The target is replication factor A protein 3 from Amanita, and the sequence shown may be one domain of it.

Target sequence: MSTEPQHISPRVNSALFPKYQNKIVRLTCKVLAVHGDRATVLASDGGELHVQMSRDHNMGETPYVELIGTVLDPTTLKLLTCLDMKELDMTVVDQAINLMHDPRFAGRFWGAS

Starting design, a 75-residue minibinder: QEERVELLREYIFDLTDIIDVYFGNLSDDQKKQLREIFEKYLESDFYDMVQGGYTLSEIRSYFSKAFSRFDRLFQ

Here is the predicted structure of the unmutated complex.
């Protein structure tokens, strides 16, 4: 159970999904494929993840997005919101995410625990 | 609304100092991309706190605590 405000969610890569099972996270990713209410995305660390979406989604309009959603299992996100991002260097994104979760910085970034 | 923009800009400046210190081996283009990514993240989190009913004073207090802890890492 999270004690953080619901609007402050941690940014994660695919390796962090097990830590956040059943919690709301923010995932920066590249959209690989969209098929109906499902999508496949590539996280900043190169991990492939599955996204479950509602019938009314805007996934697939741009290649780089930030997804807000609930971690259903170590490889699956239930989508709440999809936000457009511009072109990204995912290596740089992953460095930012790893900094946010570095134990030396624990609790310094809002949303990271 | 103007006060919200000023507060966000203040914390973006603090973040650029962190990028220059801890990511000094990145190219100038990579540092620029990293700043843009953190700016987008700060803007999104700031907006979420406003929508959650937080005052500007509460938001300033929260972000000041979060970023002031980086000062110990510069020592």
């Amino acid at each position: 159970m999270s004690t953080e405000p619901q609007h402050i969610s941690p940014r994660v890569n695919s390796a962090l999904f097990p830590k956040y099972q059943n919690k709301i996270v923010r995932l920066t990713c590249k959209v690989l494929a969209v098929h109906g209410d499902r999508a496949t995305v590539l996280a900043s660390d190169g991990g492939e993840l599955h996204v479950q979406m509602s019938r009314d989604h805007n996934m697939g309009e741009t290649p780089y997005v930030e997804l807000i959603g609930t971690v259903l299992d170590p490889t699956t996100l239930k989508l709440l919101t999809c936000l457009d991002m511009k072109e990204l260097d995912m290596t740089v994104v992953d460095q930012a995410i790893n900094l946010m979760h570095d134990p030396r910085f624990a609790g310094r970034f809002w949303g990271a625990s | 609304q103007e006060e919200r923009v000023e507060l966000l800009r203040e914390y973006i400046f603090d973040l650029t100092d962190i990028i220059d210190v801890y990511f000094g081996n990145l190219s100038d283009d990579q540092k620029k991309q990293l700043r843009e990514i953190f700016e987008k993240y700060l803007e999104s989190d700031f907006y979420d706190m406003v929508q959650g009913g937080y005052t500007l004073s509460e938001i300033r207090s929260y972000f000041s605590k979060a970023f002031s802890r980086f000062d110990r890492l510069f020592q």

All structures, contacts and changes in binding described here are computed, and none has been measured.

The first variant carries three swaps, Tyr62→Ile, Ala66→Met and Arg69→Asp, and its predicted binding is reduced. Tyr62 and Ala66 sit on the binder's helix 3, and Arg69 is in the loop after it. In the starting design, Tyr62 lies against the target's Ile8 and Trp110 and its side chain hydrogen-bonds to the backbone of Gly111. Ala66 touches Arg108, while Arg69 bonds to the backbone of Gly107 and also contacts Arg108. The model can't place the variant reliably, so its new contacts are unknown. One likely cost is the Tyr62 hydrogen bond, which isoleucine's hydrocarbon side chain cannot make. The starting design remains the incumbent.

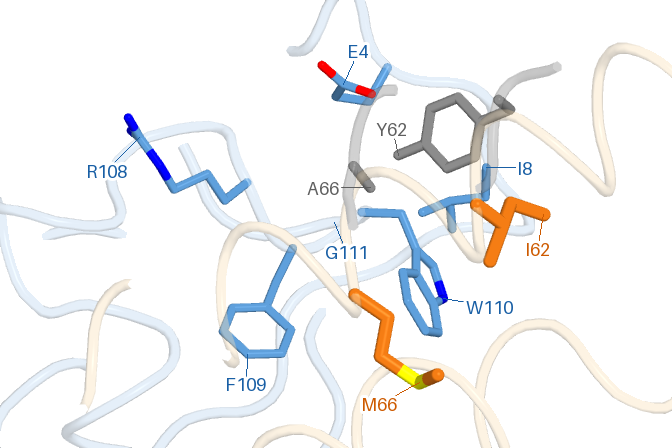
Close-up of Tyr62→Ile and Ala66→Met, with the variant laid onto the earlier design's pose: old side chains gray, new ones orange, and target residues including Ile8, Arg108, Trp110 and Gly111 blue. Dashes in these pictures mark polar contacts in a single prediction; a bond that most other predictions lack is treated as absent in the text.

The next variant combines Tyr41→Ile, Met49→Leu and Phe70→Tyr, and it is predicted to diminish binding. On helix 2, Tyr41 contacts the target's Arg11, Met85 and Met100 and hydrogen-bonds to Thr28, while Met49 touches Ile8. Phe70, in the C-terminal loop, rests on Phe105, Arg108 and Phe109. No dependable pose emerges for the variant. Isoleucine at 41 has neither the ring nor the hydroxyl of tyrosine, which may account for part of the loss, though the three swaps can't be separated. The incumbent is unchanged.

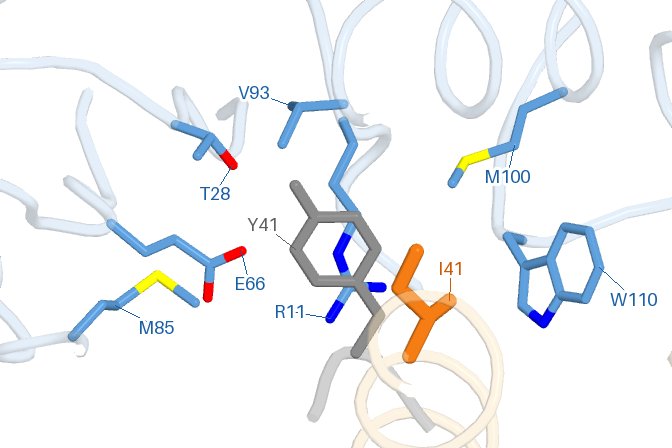
Close-up of Tyr41→Ile, with target residues including Arg11, Thr28, Met85 and Met100.

Tyr41→Gln, Met49→Asn and Tyr54→His come together next, and predicted binding is again reduced. Tyr41 and Met49 have the helix 2 contacts just described, and Tyr54, in the loop before helix 3, lies against the target's Pro5 and His7. The variant's pose is too uncertain to read. Glutamine is polar but has no aromatic ring, so it probably can't replace tyrosine's broad contact with Arg11 and the methionines. The incumbent stays.

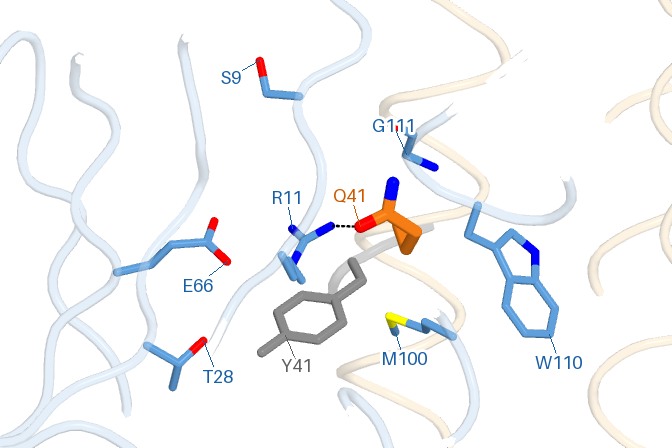
Close-up of Tyr41→Gln, with target residues including Arg11, Thr28, Met100 and Trp110.

Leu34→Ile, Gly52→Arg and Arg69→Pro form the next variant, which is predicted to boost binding by a large margin. All three are carried forward in the new incumbent. Leu34, on helix 2, contacts the target's Val92 and Ala96; as isoleucine it contacts Gln95, Ala96 and Leu99. Position 52, near the end of helix 2, has only marginal contact either way. At 69, the arginine's bonds to Gly107 and Arg108 disappear and proline rests on Phe109. The whole pose shifts: Phe23 gains Phe105, Ile37 gains Ala96 and Tyr41 gains Trp110, while Ser44 loses its hydrogen bond to Arg26. Proline may help by stiffening the loop, but the contacts don't show which swap drives the gain.

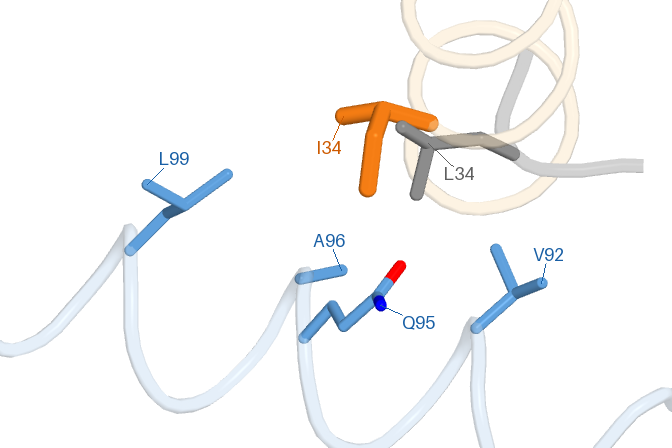
Close-up of Leu34→Ile, with target residues Val92, Gln95, Ala96 and Leu99.

On this incumbent, a variant with Gln30→Arg, Tyr41→Ile and Leu73→Phe has far lower predicted binding. Gln30 on helix 2 and Leu73 near the C-terminus have no steady target contact to lose. Tyr41 has more than before, touching Arg11, Glu66, Met85, Met100 and Trp110 and still hydrogen-bonding to Thr28. The variant has no trustworthy pose, but the loss of tyrosine's ring and hydroxyl is the most visible candidate for the drop. The incumbent holds.

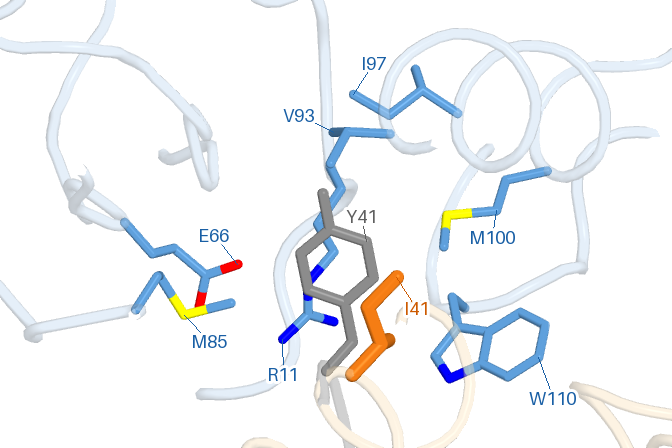
Close-up of Tyr41→Ile in the shifted pose, with target residues including Arg11, Glu66, Met85, Met100 and Trp110.

Ile37→Phe joins Tyr41→Ile and Leu73→Phe in the next variant, and this too is predicted to diminish binding greatly. Ile37, on helix 2, sits against the target's Val92, Val93 and Ala96. Phenylalanine is larger and may not fit there, but Tyr41 is altered as well and the model offers no reliable pose, so the causes can't be told apart. The incumbent is kept.

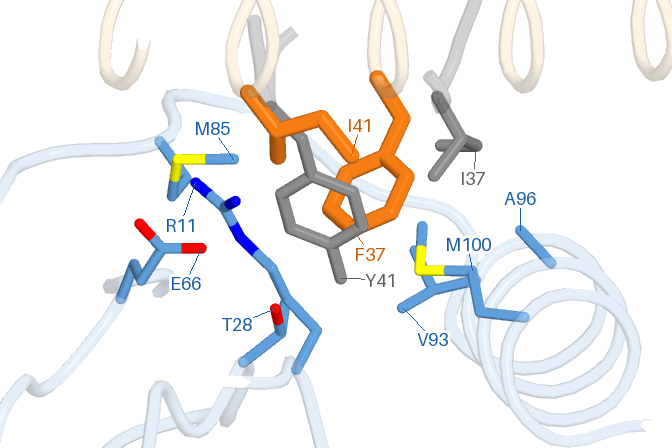
Close-up of Tyr41→Ile and Ile37→Phe, with target residues including Arg11, Thr28, Val93, Ala96 and Met100.

Asp48→Tyr, Lys65→Tyr and Ala66→Leu are the next swaps, and predicted binding is improved. This variant becomes the incumbent, with all three carried forward. On helix 2, Asp48 touches the target's Leu83; tyrosine keeps that contact and adds a hydrogen bond to Gln6. On helix 3, residue 65 moves from Ile8 to Arg108, and residue 66 exchanges Ile8 for Phe109 while keeping Trp110. Elsewhere, Tyr22 gains Arg104, Phe38 gains Trp110 and Ser68 hydrogen-bonds to Arg108, although Phe67 loses Trp110. Leucine's larger hydrophobic side chain plausibly suits the aromatic pair better than alanine, but the gain belongs to the three swaps together.

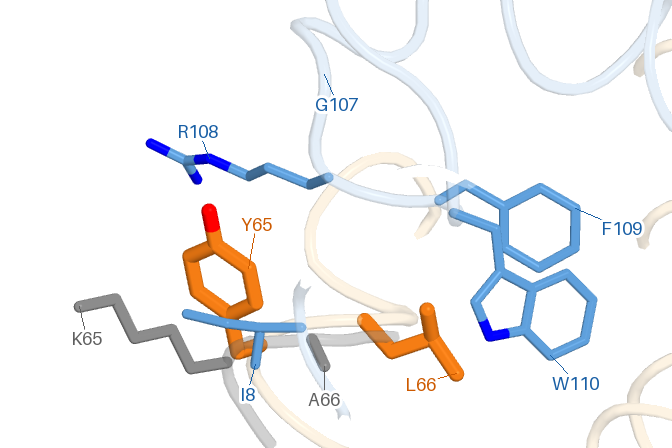
Close-up of Ala66→Leu and Lys65→Tyr, with target residues including Ile8, Arg108, Phe109 and Trp110.

Gln30→Arg, Tyr41→Ile and Phe46→Ile make up the next variant, whose predicted binding is far worse. Gln30 and Phe46, both on helix 2, have no steady contact with the target. Tyr41 contacts Arg11, Met85, Met100 and Trp110 and hydrogen-bonds to Thr28. The variant can't be positioned with confidence. Losing those tyrosine contacts may matter most, although Phe46 could instead support the binder's own fold. The incumbent remains.

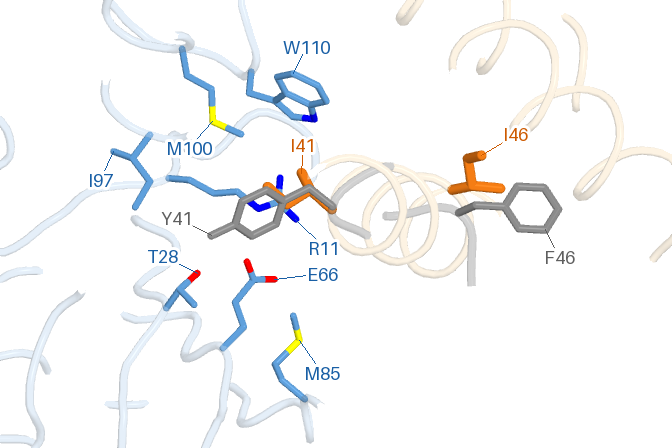
Close-up of Tyr41→Ile and Phe46→Ile, with target residues including Arg11, Thr28, Met85, Met100 and Trp110.

With Phe23→Pro, Leu42→Lys and Tyr54→Ala, binding is predicted to fall sharply. Phe23, in the loop after helix 1, touches the target's Leu99 and Phe105; proline touches Arg104 instead. On helix 2, Leu42 contacts Trp110, and lysine has no steady contact. Tyr54's contact with His7 also vanishes with alanine. Tyr41 loses Trp110 too. The simplest inference is that too much hydrophobic and aromatic surface is given up at once. The incumbent is retained.

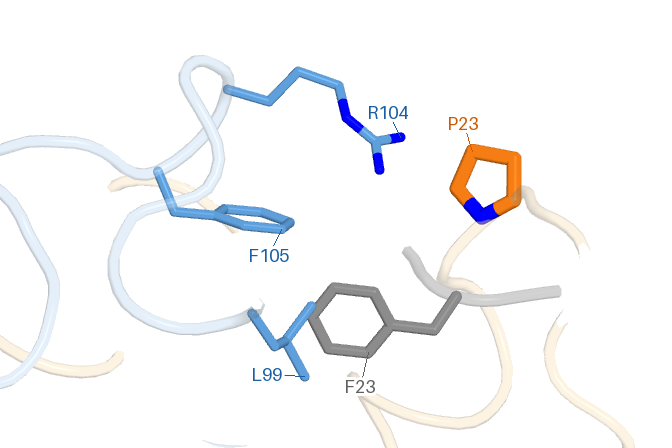
Close-up of Phe23→Pro, with target residues Leu99, Arg104 and Phe105.

Another variant brings Leu42→Ile, Leu66→Tyr and Phe70→Arg, and its predicted binding is greatly reduced. Isoleucine at 42 keeps the contact with the target's Trp110. Tyrosine at 66 gives up Phe109 and Trp110 for Pro5 and Arg108. Arginine at 70 loses both Phe105 and Phe109, and nearby Pro69 loses Phe105 and Arg108. Exchanging an aromatic ring for a charged chain beside two target phenylalanines is a probable cost, though the Leu66 swap may contribute. The incumbent is unaltered.

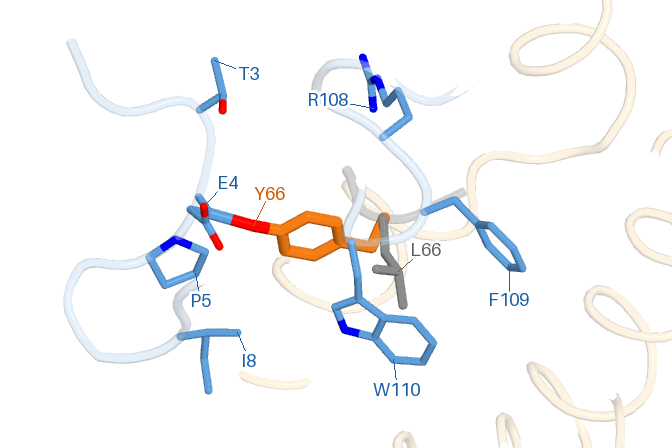
Close-up of Leu66→Tyr, with target residues including Pro5, Arg108, Phe109 and Trp110.

Phe23→Tyr, Phe38→Trp and Asp45→Tyr are tried together, and predicted binding drops by a wide margin. Phe23 contacts the target's Leu99 and Phe105. On helix 2, Phe38 contacts Ala96, Met100, Phe109 and Trp110, and Asp45 forms salt bridges with Arg11 and Arg26 and a hydrogen bond with Trp110, despite lying near the like-charged Glu66. The variant's pose is unresolved. Tyrosine at 45 has no negative charge to pair with the two arginines, a likely part of the loss. The incumbent stands.

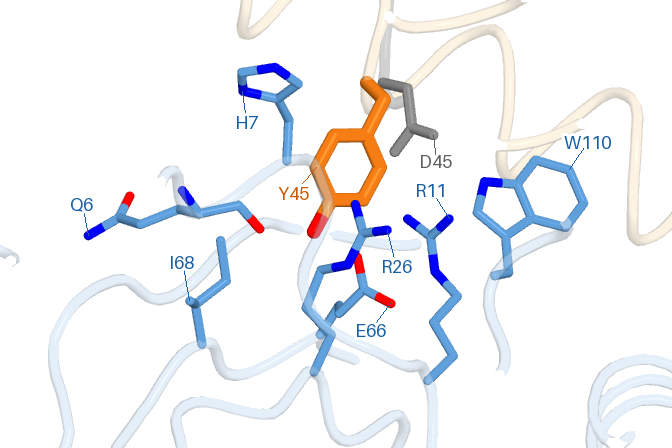
Close-up of Asp45→Tyr, with the variant laid onto the earlier design's pose and target residues including Arg11, Arg26, Glu66 and Trp110.

Gln33→Glu, Ile37→Thr and Tyr62→Phe follow, and this variant is predicted to diminish binding strongly. On helix 2, residue 33 keeps its contact with the target's Val92, but glutamate places a negative charge near Asp89. Threonine at 37 keeps Val93 and Ala96 but loses Val92. On helix 3, Tyr62 hydrogen-bonds to the backbone of His7 and to Trp110; phenylalanine keeps only the contact with Ile8. Phenylalanine has no hydroxyl to make those bonds, which may explain part of the drop. The incumbent persists.

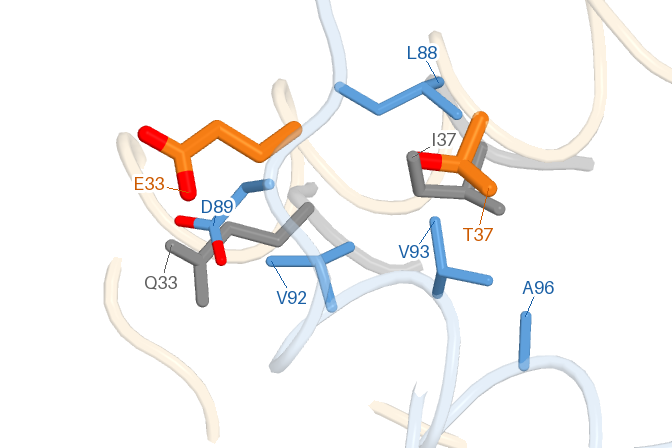
Close-up of Ile37→Thr and Gln33→Glu, with target residues including Asp89, Val92, Val93 and Ala96.

Next come Gln33→Lys, Tyr65→Lys and Pro69→Gly, and predicted binding is reduced, though less severely than in the variant before. Lysine at 33 keeps Val92. Lysine at 65, the starting residue, leaves the target's Arg108 and returns to Ile8. Glycine at 69 loses Phe105 and nearly all contact with Arg108. Tyr22 loses Arg104 and Leu66 loses Phe109, while Tyr41 and Ser44 gain contacts with Glu66. Glycine's lack of a side chain may explain the weaker loop contact. The incumbent keeps its place.

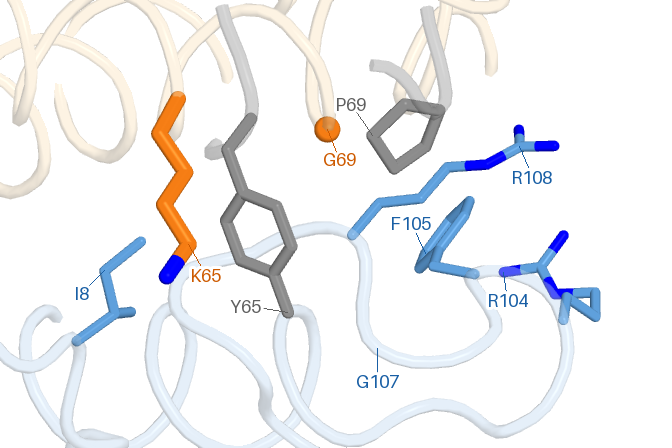
Close-up of Tyr65→Lys and Pro69→Gly, with target residues including Ile8, Phe105 and Arg108.

Leu26→Val, Ile37→Met and Tyr41→Phe give a variant with far lower predicted binding. Leu26, in the loop before helix 2, has little contact in either form. Methionine at 37 reaches the target's Leu88 but loses Ala96. Phenylalanine at 41 keeps Arg11, Met85 and Met100 but loses Trp110 and the hydrogen bond to Thr28. Since it retains the ring, the missing hydroxyl is a plausible reason for some of the loss, though Ile34 and Phe23 also lose contacts. The incumbent is not replaced.

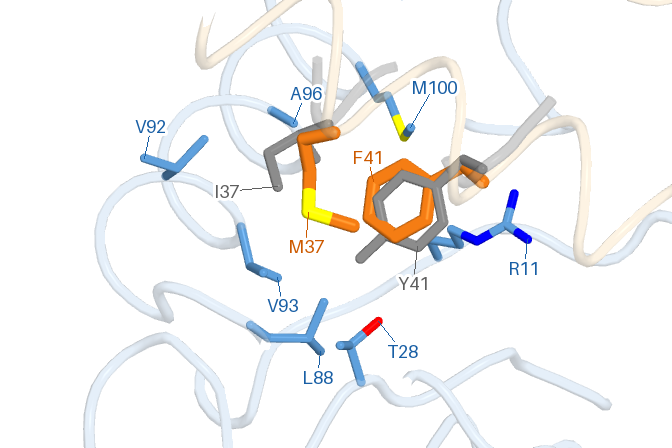
Close-up of Tyr41→Phe and Ile37→Met, with target residues including Arg11, Thr28, Leu88, Ala96 and Met100.

Tyr22→Met, Ser44→Lys and Asp45→Trp produce another large predicted reduction in binding. Tyr22, on helix 1, contacts the target's Arg104 and Phe105, and its backbone hydrogen-bonds to Arg104; methionine touches Phe109 instead. Ser44 has only slight contact, and lysine has none that lasts. Tryptophan at 45 loses both salt bridges and sits by Val92 and Gln95 in a different pose. Losing the charge opposite Arg11 and Arg26 probably contributes to the change. The incumbent survives.

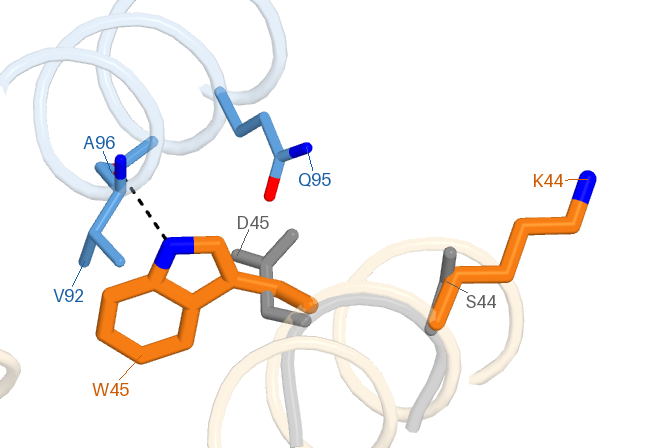
Close-up of Asp45→Trp and Ser44→Lys, with the old binder laid onto the new pose and target residues Val92, Gln95 and Ala96.

Ile37→Val, Tyr48→Gln and Leu66→Tyr are combined next, and predicted binding is much reduced. Valine keeps all three of isoleucine's contacts, so position 37 offers no obvious explanation. Glutamine at 48 loses the hydrogen bond to the target's Gln6 and most of the contact with Leu83. Tyrosine at 66 loses Phe109 but keeps Trp110 and gains Ile8. Glutamine's smaller, non-aromatic side chain may cover Leu83 less well. The incumbent continues.

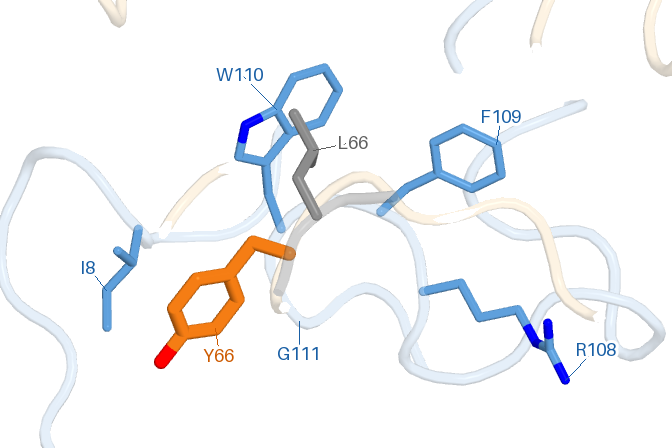
Close-up of Leu66→Tyr, with target residues including Ile8, Arg108, Phe109 and Trp110.

Tyr41→Leu, Tyr48→Phe and Tyr65→Phe remove three tyrosines, and binding is predicted to suffer heavily. In the incumbent, Tyr41 hydrogen-bonds to the target's Thr28, Tyr48 hydrogen-bonds to Gln6 and touches Leu83, and Tyr65 contacts Arg108. The model settles on no clear pose for the variant. None of the replacements has a hydroxyl, so the bonds to Thr28 and Gln6 can't form, a reasonable but unproven cause. The incumbent is maintained.

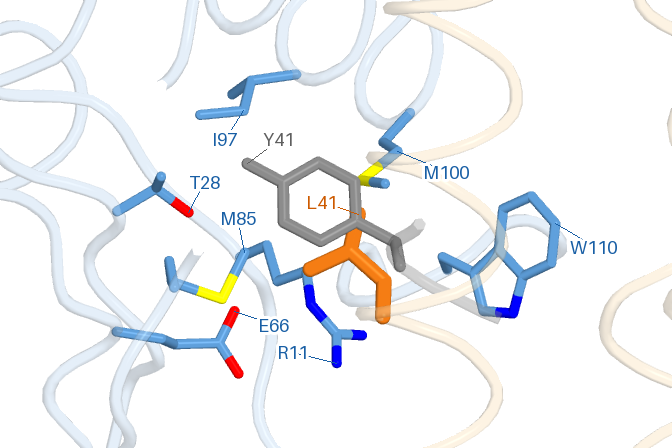
Close-up of Tyr41→Leu, with target residues including Arg11, Thr28, Met85, Met100 and Trp110.

Asp45→Ser, Tyr54→Ala and Phe70→Tyr make a variant whose predicted binding is far below the incumbent's. Asp45 pairs with the target's Arg11 and Arg26, Tyr54 touches His7, and Phe70 rests on Phe105 and Phe109. The new arrangement is unclear. Serine is small and uncharged, so losing the salt bridges is a likely contributor, but the other swaps may add to it. The incumbent remains in place.

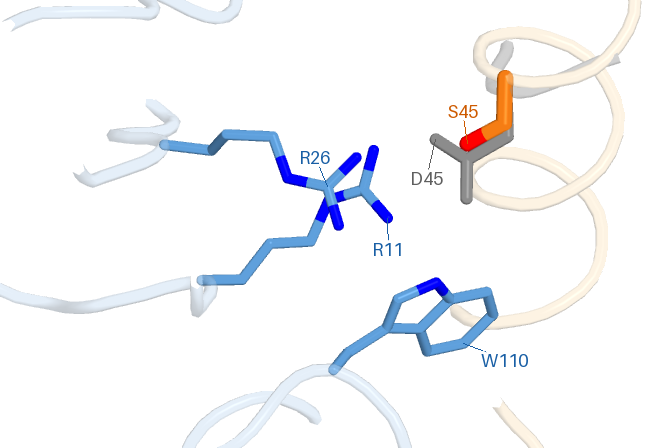
Close-up of Asp45→Ser, with the variant laid onto the earlier design's pose and target residues Arg11, Arg26 and Trp110.

The overall best is therefore the variant that added Asp48→Tyr, Lys65→Tyr and Ala66→Leu to the earlier Leu34→Ile, Gly52→Arg and Arg69→Pro. Its predicted binding is far better than the starting design's, and its modelled interface is confident.

Final design: QEERVELLREYIFDLTDIIDVYFGNLSDDQKKQIREIFEKYLESDFYYMVQRGYTLSEIRSYFSYLFSPFDRLFQ

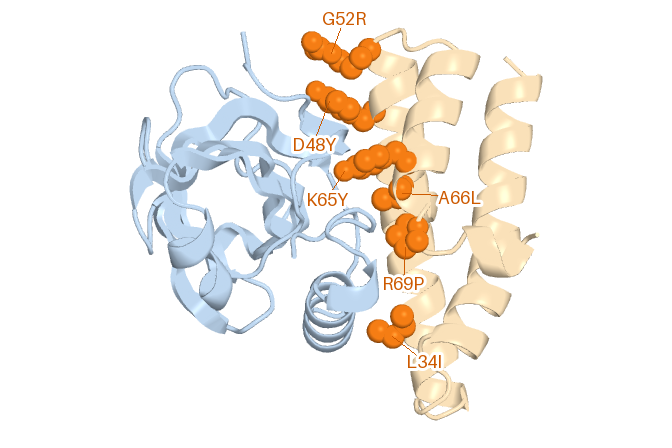
The whole final complex, with the target pale blue, the binder pale orange, and the side chains that differ from the start shown as orange spheres.

The predictions favor a binder whose helix 2 carries most of the interface. Position 41 appears to want tyrosine, with a ring against the target's Arg11, Met85, Met100 and Trp110 and a hydroxyl for Thr28; every variant with isoleucine, leucine, glutamine or phenylalanine there does worse, always alongside other swaps. Position 45 favors aspartate, a negative charge facing Arg11 and Arg26, over tyrosine, tryptophan or serine. Positions 34 and 37 suit medium-sized hydrophobic side chains along Val92, Val93 and Ala96, although the variant with valine at 37 shows that keeping these contacts isn't enough. Tyrosine at 48 is favored for reaching both Gln6 and Leu83.

Around the target's Phe105, Phe109 and Trp110, the predictions favor hydrophobic or aromatic side chains: phenylalanine at 23, 38 and 70, and leucine at 42 and 66. Tyrosine at 62 can add hydrogen bonds, and proline at 69 belongs to the best design. It seems wise to avoid charge at 42 or 70, the loss of charge at 45, and a negative charge at 33 near Asp89. Because every variant changes three positions at once, these are leanings to test with single swaps, not settled rules.